# Shaping a minibinder against a MarR family regulator

An asparagine on one of the target's helices reaches across the interface and hydrogen-bonds to the binder's backbone. The target is a MarR family transcriptional regulator from Bacillota, and the binder is a 71-residue helical minibinder.

Target sequence: MHFARYSLSKAKFNALIQLFMTGGQGLTQSELGKKLLVSRANVTRLIDRLEKEGLVVRKGDPDDKRVFQLYLTDRASMLMNTFIPIHNQYVHKIMSVLDTDEKELLITLLDKLKKGLDQC

Starting binder: MTLFEKLIAAFRSEGFKDEDIKELLEGVKTALVLAQESEDPNDPRIAQASSYLLTFLDVLRKVVTGEDDDE

Predicted structure:
Amino acid sequence: MHFARYSLSKAKFNALIQLFMTGGQGLTQSELGKKLLVSRANVTRLIDRLEKEGLVVRKGDPDDKRVFQLYLTDRASMLMNTFIPIHNQYVHKIMSVLDTDEKELLITLLDKLKKGLDQC
Amino acid sequence: MTLFEKLIAAFRSEGFKDEDIKELLEGVKTALVLAQESEDPNDPRIAQASSYLLTFLDVLRKVVTGEDDDE
Repeated sequence: MHFARYSLSKAKFNALIQLFMTGGQGLTQSELGKKLLVSRANVTRLIDRLEKEGLVVRKGDPDDKRVFQLYLTDRASMLMNTFIPIHNQYVHKIMSVLDTDEKELLITLLDKLKKGLDQC
Repeated sequence: MTLFEKLIAAFRSEGFKDEDIKELLEGVKTALVLAQESEDPNDPRIAQASSYLLTFLDVLRKVVTGEDDDE
């Protein structure tokens, strides 16, 4: 619901925010795929869809034609600048259900889970 | 199985490697801290960290309820 109001999906948003954070430097498809924790199965299909929608462009490396850098279009950058403050309010609302003590406890539990992975 | 074991199994079934799970958990911590400390309503770091938070919450809900994620 939250994403759909802006013609987005969680998968599209995750890709767009990663590219947005590069400040115009872009990412290869491999780099983007590593950052997309939710949509690993079909990064190529997601990129094709974003390109078709005018949100992402591929630019080839003149020295290595097998390498493409991915960039936000101007339209995508404008969308993200509009959406980020709206999305941040949504995140604040979610987090506000926890008080300070509960947030501190959650951080402790997250650290405990991370330590548990080292023992697997 | 403990909740910890169920949660890790759920992440692994989604194809997360252990290093990815650690990054995800650190991202949730970052989201908590930034949402509390950032005074910039446009801070893109909050939006970026929220990807980790929302992913974690989806997996956790699936583990707790037993429901598939993509209904």

That asparagine is target N88. Every structure and binding outcome here is computed, and none comes from a measurement. Swaps always change the binder, and each design is compared with the baseline, the best design so far.

## Around target N88 and the L37 loop

Problem: Binder I46, in helix 3, rests against target N88 and V91. What does I46→F do?

Solution: Predicted binding is unchanged, and the baseline stays. The ring also reaches target H92 and M95, but isoleucine apparently covers enough of this surface.

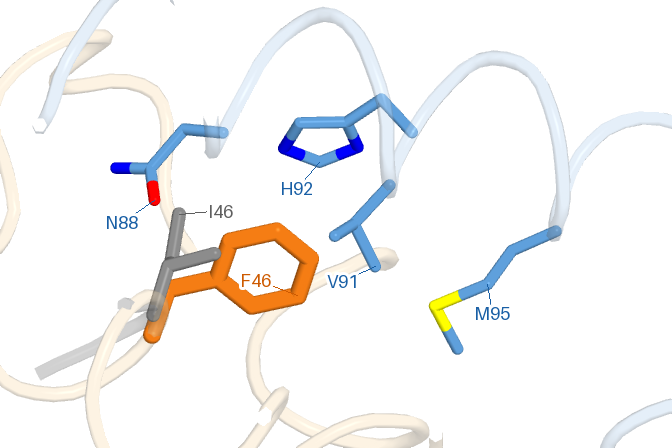
I46→F beside target N88, V91, H92 and M95, with the old side chain gray, the new one orange and target residues blue. These views use one predicted model apiece and draw its polar contacts as dashes; a bond that most other predictions lack is treated as absent in the text.

Problem: Binder D20, in helix 2, lies against target loop residue L37. Does D20→Q matter?

Solution: The swap makes no real difference to predicted binding and is dropped. Glutamine meets the same leucine, which offers neither polar side chain an obvious advantage.

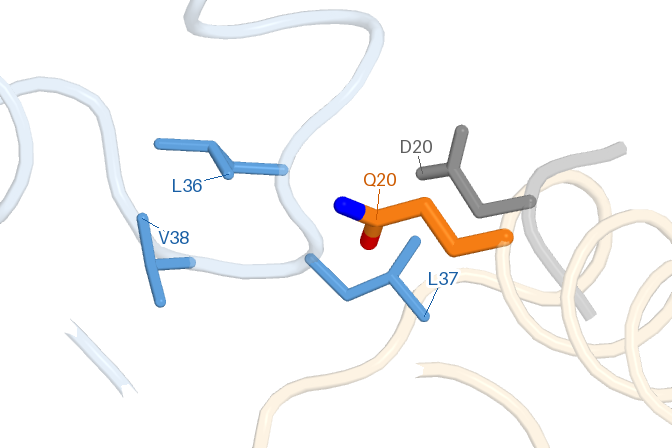
D20→Q near target L36, L37 and V38.

Problem: Binder R12 in helix 1 grazes target L117, and I21 in helix 2 leans on it. Binder A47 in helix 3 meets target I17 and I84, its backbone bonded to N88. How does R12→K + I21→V + A47→Y fare?

Solution: Predicted binding is greatly reduced, so the baseline stands. Binder K12 has no stable partner, V21 keeps target L117, and Y47 reaches target M21 but loses the backbone bond to N88. The bond from binder A35 to target H92 also disappears. Tyrosine may wedge the surfaces apart, though its effect is not isolated.

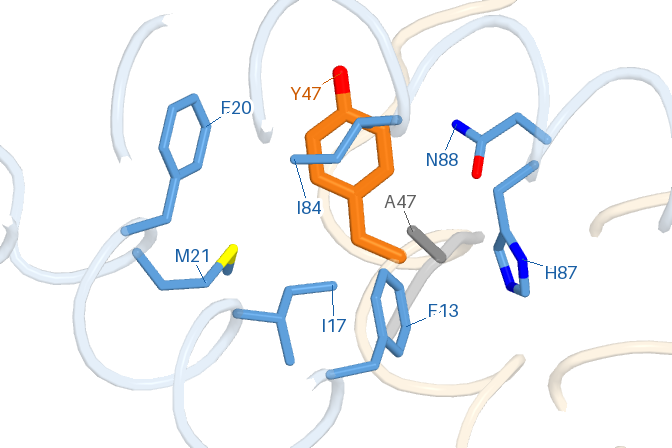
A47→Y among target I17, M21, I84 and N88.

## The target's C-terminal helix and its neighbors

Problem: Binder I8, in helix 1, contacts target L117. What follows from I8→R?

Solution: The swap is predicted to strengthen binding, and this design becomes the baseline. Arginine keeps target L117 and adds C120, while binder F4 also gains L117. Its long stem probably preserves nonpolar contact while the charged tip stays in water.

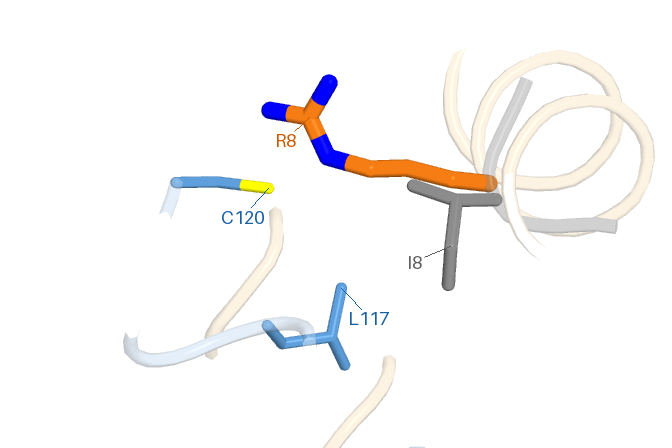
I8→R with target L117 and C120.

Problem: Binder F4 in helix 1 covers target L113, G116, L117 and C120. The backbone of binder loop residue D43 bonds to target N88, and binder L54 in helix 3 touches target F3. What about F4→Y + D43→Y + L54→Y?

Solution: The trio is expected to hurt badly and is discarded. Binder Y4 retains only target L113, Y43 keeps its backbone bond, and Y54 adds target K10 and H87. Binder S51 loses its hydrogen bond to target N14. A hydroxyl may suit the nonpolar patch at position 4 poorly, but any of these swaps could be responsible.

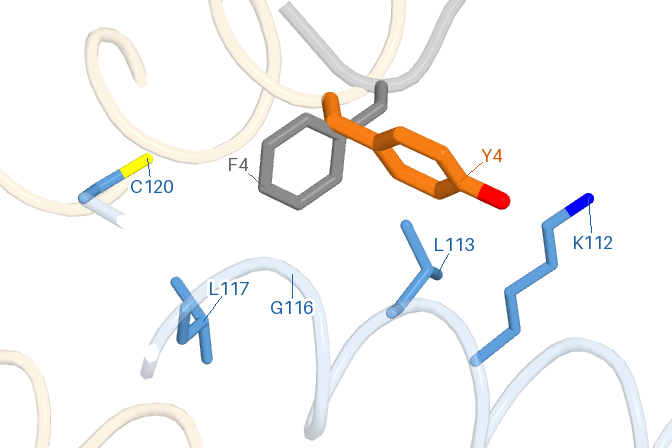
F4→Y facing target L113, G116, L117 and C120.

Problem: Binder loop residue F16 touches target V38, and L32 in helix 2 meets target M95, L106 and I107. Binder S51 in helix 3 hydrogen-bonds to target N14. What does F16→Y + L32→V + S51→N do?

Solution: Predicted binding is improved, and all three swaps join R8 in the baseline. Binder Y16 lies against target L37, and V32 against target M95, K103 and I107. Binder N51 keeps the hydrogen bond and nestles against target F13 and N14, while A47 also gains F13. A smaller valine and a longer polar side chain may let the helices seat better, but the credit cannot be divided.

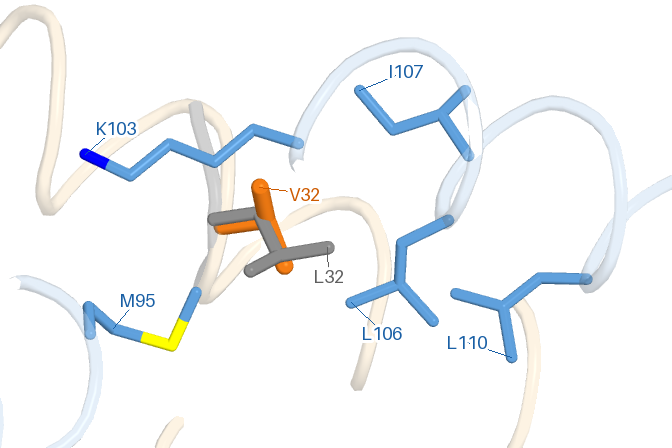
L32→V amid target M95, K103, L106 and I107.

## The target's L37 loop and H87

Problem: Binder D20 now only brushes target L37. How does D20→Q fare on this baseline?

Solution: Predicted binding is unchanged, so aspartate stays. Glutamine makes fuller contact with target L37, probably too peripheral a gain to matter.

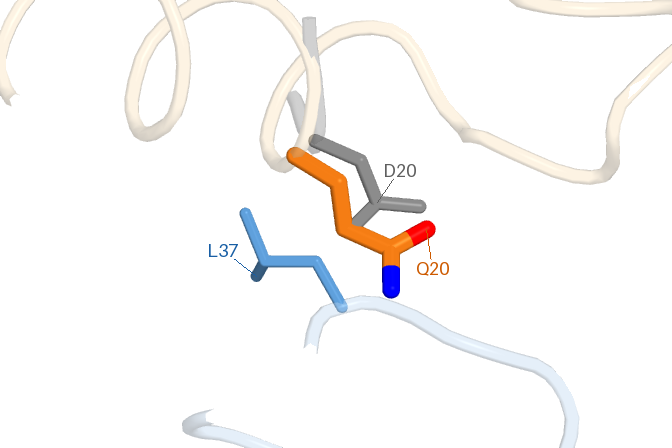
D20→Q next to target L37.

Problem: Binder S50, in helix 3, hydrogen-bonds to target H87. What happens with S50→G?

Solution: It is expected neither to help nor to hurt, and is not kept. Glycine hardly reaches target H87 and V91, but binder N51 now bonds to H87, which may compensate.

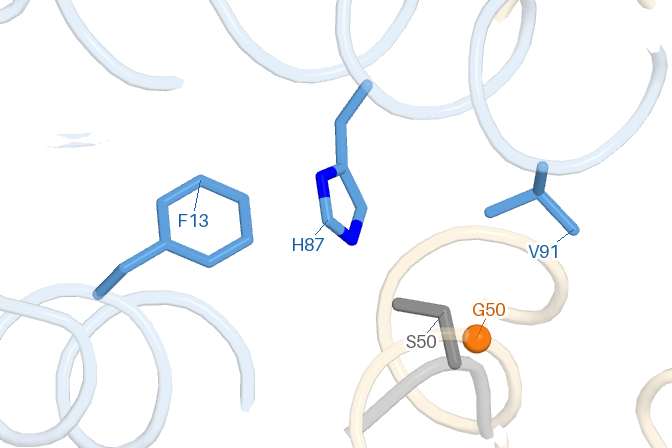
S50→G near target F13, H87 and V91.

Problem: Binder Y52, in helix 3, leans on target L37. Does Y52→F change anything?

Solution: Predicted binding holds level, and tyrosine remains. Phenylalanine only skims target L37, suggesting that neither the hydroxyl nor close contact here contributes much.

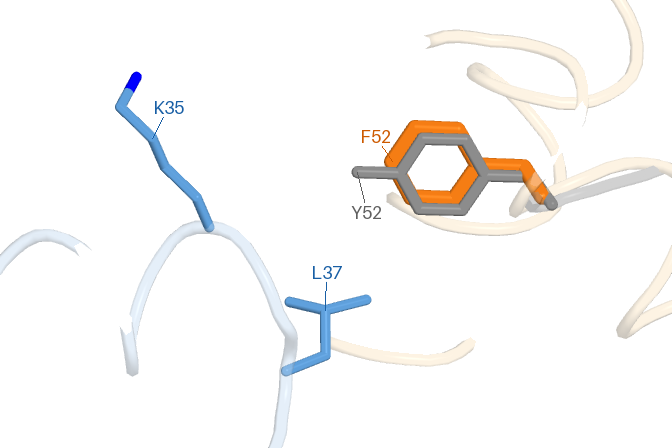
Y52→F beside target K35 and L37.

## Along binder helix 2

Problem: Binder K29 in helix 2 lies along target I107 and L110 and forms a salt bridge with D111. Binder Y52 and L54 touch target L37 and F3, respectively. What comes of K29→A + Y52→E + L54→G?

Solution: These swaps are predicted to weaken binding sharply and are left behind. The salt bridge is gone, and all three positions have little or no target contact. Hydrogen bonds to target Q18 and H87 vanish too. Lost packing and a helix-loosening glycine are plausible causes that this design cannot separate.

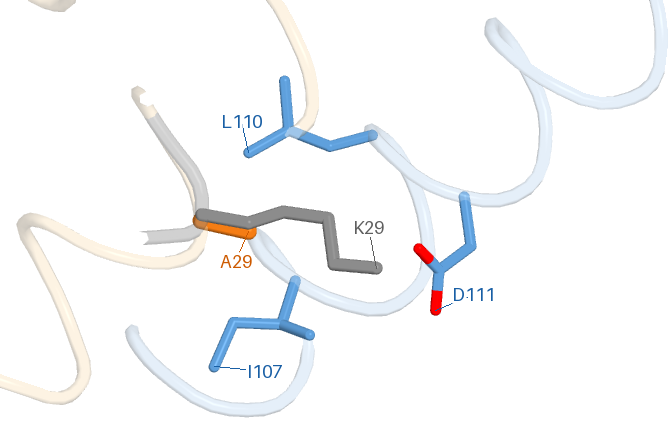
K29→A opposite target I107, L110 and D111.

Problem: Binder V32 sits among target M95, K103 and I107. What is the effect of V32→E?

Solution: Predicted binding is greatly reduced, so valine stays. Glutamate forms a salt bridge with target K103 but gives up M95 and I107. The ion pair probably cannot repay the loss of nonpolar packing, which both leucine and valine supply.

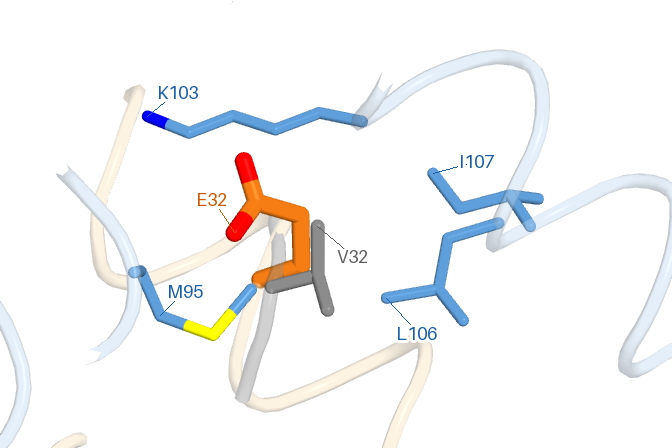
V32→E with target M95, K103, L106 and I107.

Problem: In helix 2, binder K22 touches target L117 and pairs with D118, while binder L25 meets target L113 and K114. Binder L57 has no lasting target contact. How does K22→Q + L25→W + L57→W fare?

Solution: The combination is expected to hurt severely, and the baseline holds. Binder Q22 hydrogen-bonds to target K114, W25 spreads from target L110 to L117 and bonds to the L110 backbone, and W57 finds no partner. The salt bridges from binder K22 to target D118 and binder E26 to target K114 are lost. That loss, or tryptophan's bulk, may outweigh the new contacts.

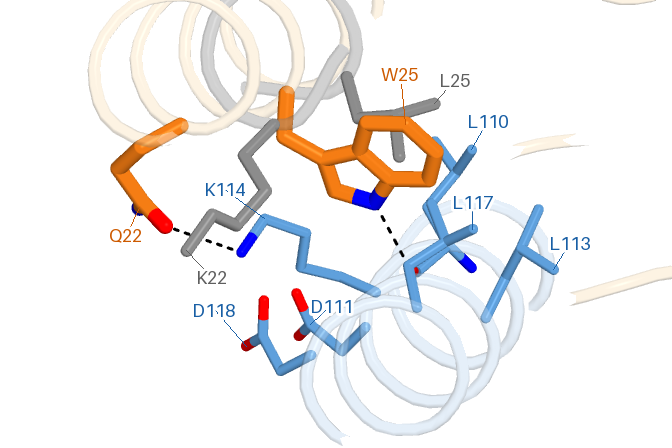
L25→W and K22→Q along target L110, L113, K114, L117 and D118.

Problem: Binder L24, in helix 2, makes glancing contact with target L37. What does L24→V do?

Solution: With predicted binding unchanged, leucine is retained. Valine touches just as lightly, so size seems to matter little here, although binder K29 loses its packing against target L110 and D111.

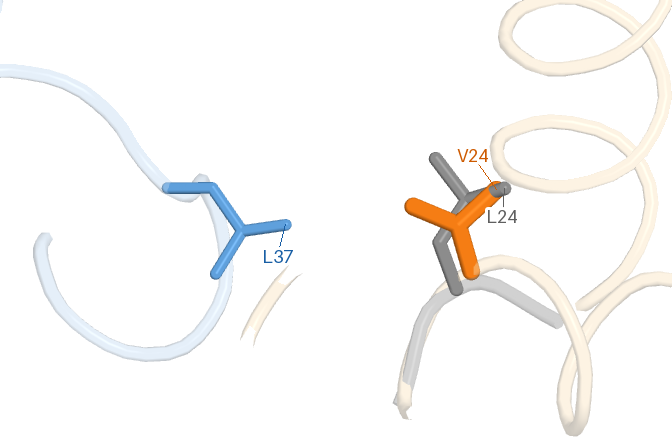
L24→V near target L37.

## The target surface from I84 to M95

Problem: Binder D43, just before helix 3, bonds to target N88 through its backbone. What follows from D43→T?

Solution: The swap is predicted to weaken binding greatly and is rejected. The backbone bond survives, and contacts elsewhere shift both ways: binder I46 loses target V91, for example, while S50 gains it. The contacts do not explain so large an effect. Aspartate may help shape the loop.

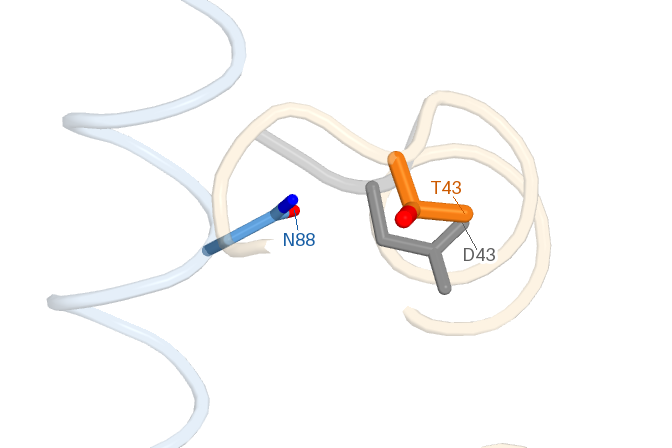
D43→T beside target N88.

Problem: Binder I46 still rests on target N88 and V91. What does I46→F do on the present baseline?

Solution: Predicted binding is again unchanged, and isoleucine stays. The ring adds target H92 while binder A47 loses target F13, so extra bulk seems to bring no net benefit.

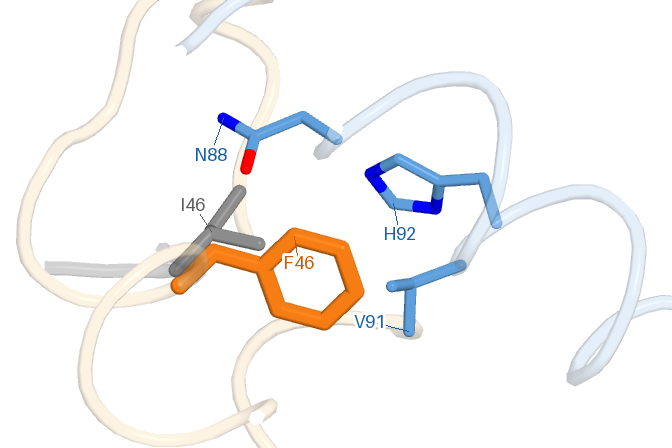
I46→F against target N88, V91 and H92.

Problem: In helix 2, binder V28 touches target L110, and A35 meets target M95 with a backbone bond to H92. Binder A47 fits against target F13, I17 and I84 and bonds to N88. What about V28→I + A35→Y + A47→R?

Solution: Predicted binding is heavily reduced, and none of the swaps is kept. Binder I28 keeps target L110, Y35 covers target V91, H92 and M95, and R47 meets target M21 and I84. Binder positions 35, 43 and 47 lose their backbone bonds to the target. Large side chains replacing alanines likely hold the surfaces apart, though no swap is tested alone.

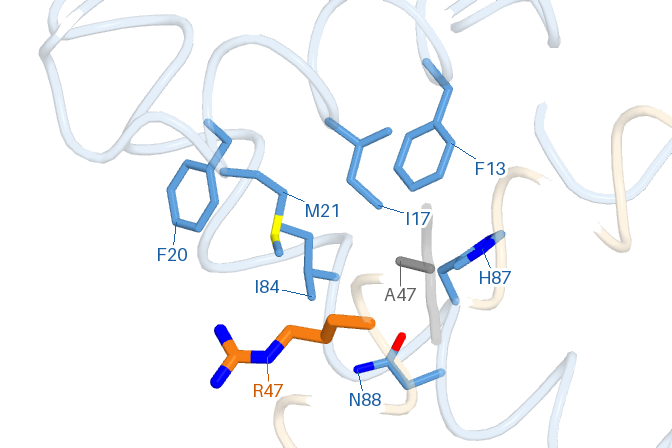
A47→R among target F13, I17, M21, I84 and N88.

## The whole interface

The best design carries I8→R + F16→Y + L32→V + S51→N, and its predicted binding is greatly improved over the start, with a confidently modelled interface.

Final binder: MTLFEKLRAAFRSEGYKDEDIKELLEGVKTAVVLAQESEDPNDPRIAQASNYLLTFLDVLRKVVTGEDDDE

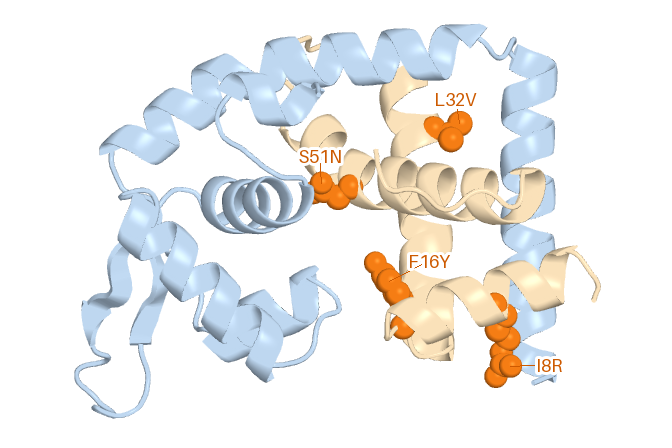
The final complex, with the target pale blue, the binder pale orange and side chains that differ from the start as orange spheres.

The predictions favor nonpolar coverage of target M95 and the strip from I107 to L117, supplied by binder F4, I21, L25, V28 and V32. Arginine at binder position 8 extends it to target C120. Alongside, binder K22, E26 and K29 pair with target D118, K114 and D111.

Near target N88 and H92, they favor a close backbone approach, with aspartate at binder position 43 and probably alanine at 35 and 47. Binder N51 against target F13 and N14, and Y16 against target L37, are favored as a set with V32. Binder positions 20, 24, 46, 50 and 52 tolerate the single swaps tried, without predicted gain.

The predictions argue most directly against glutamate at binder position 32 and threonine at 43. Combined swaps also suggest avoiding bulk at 25, 35 and 47, and the removal of the flanking salt bridges.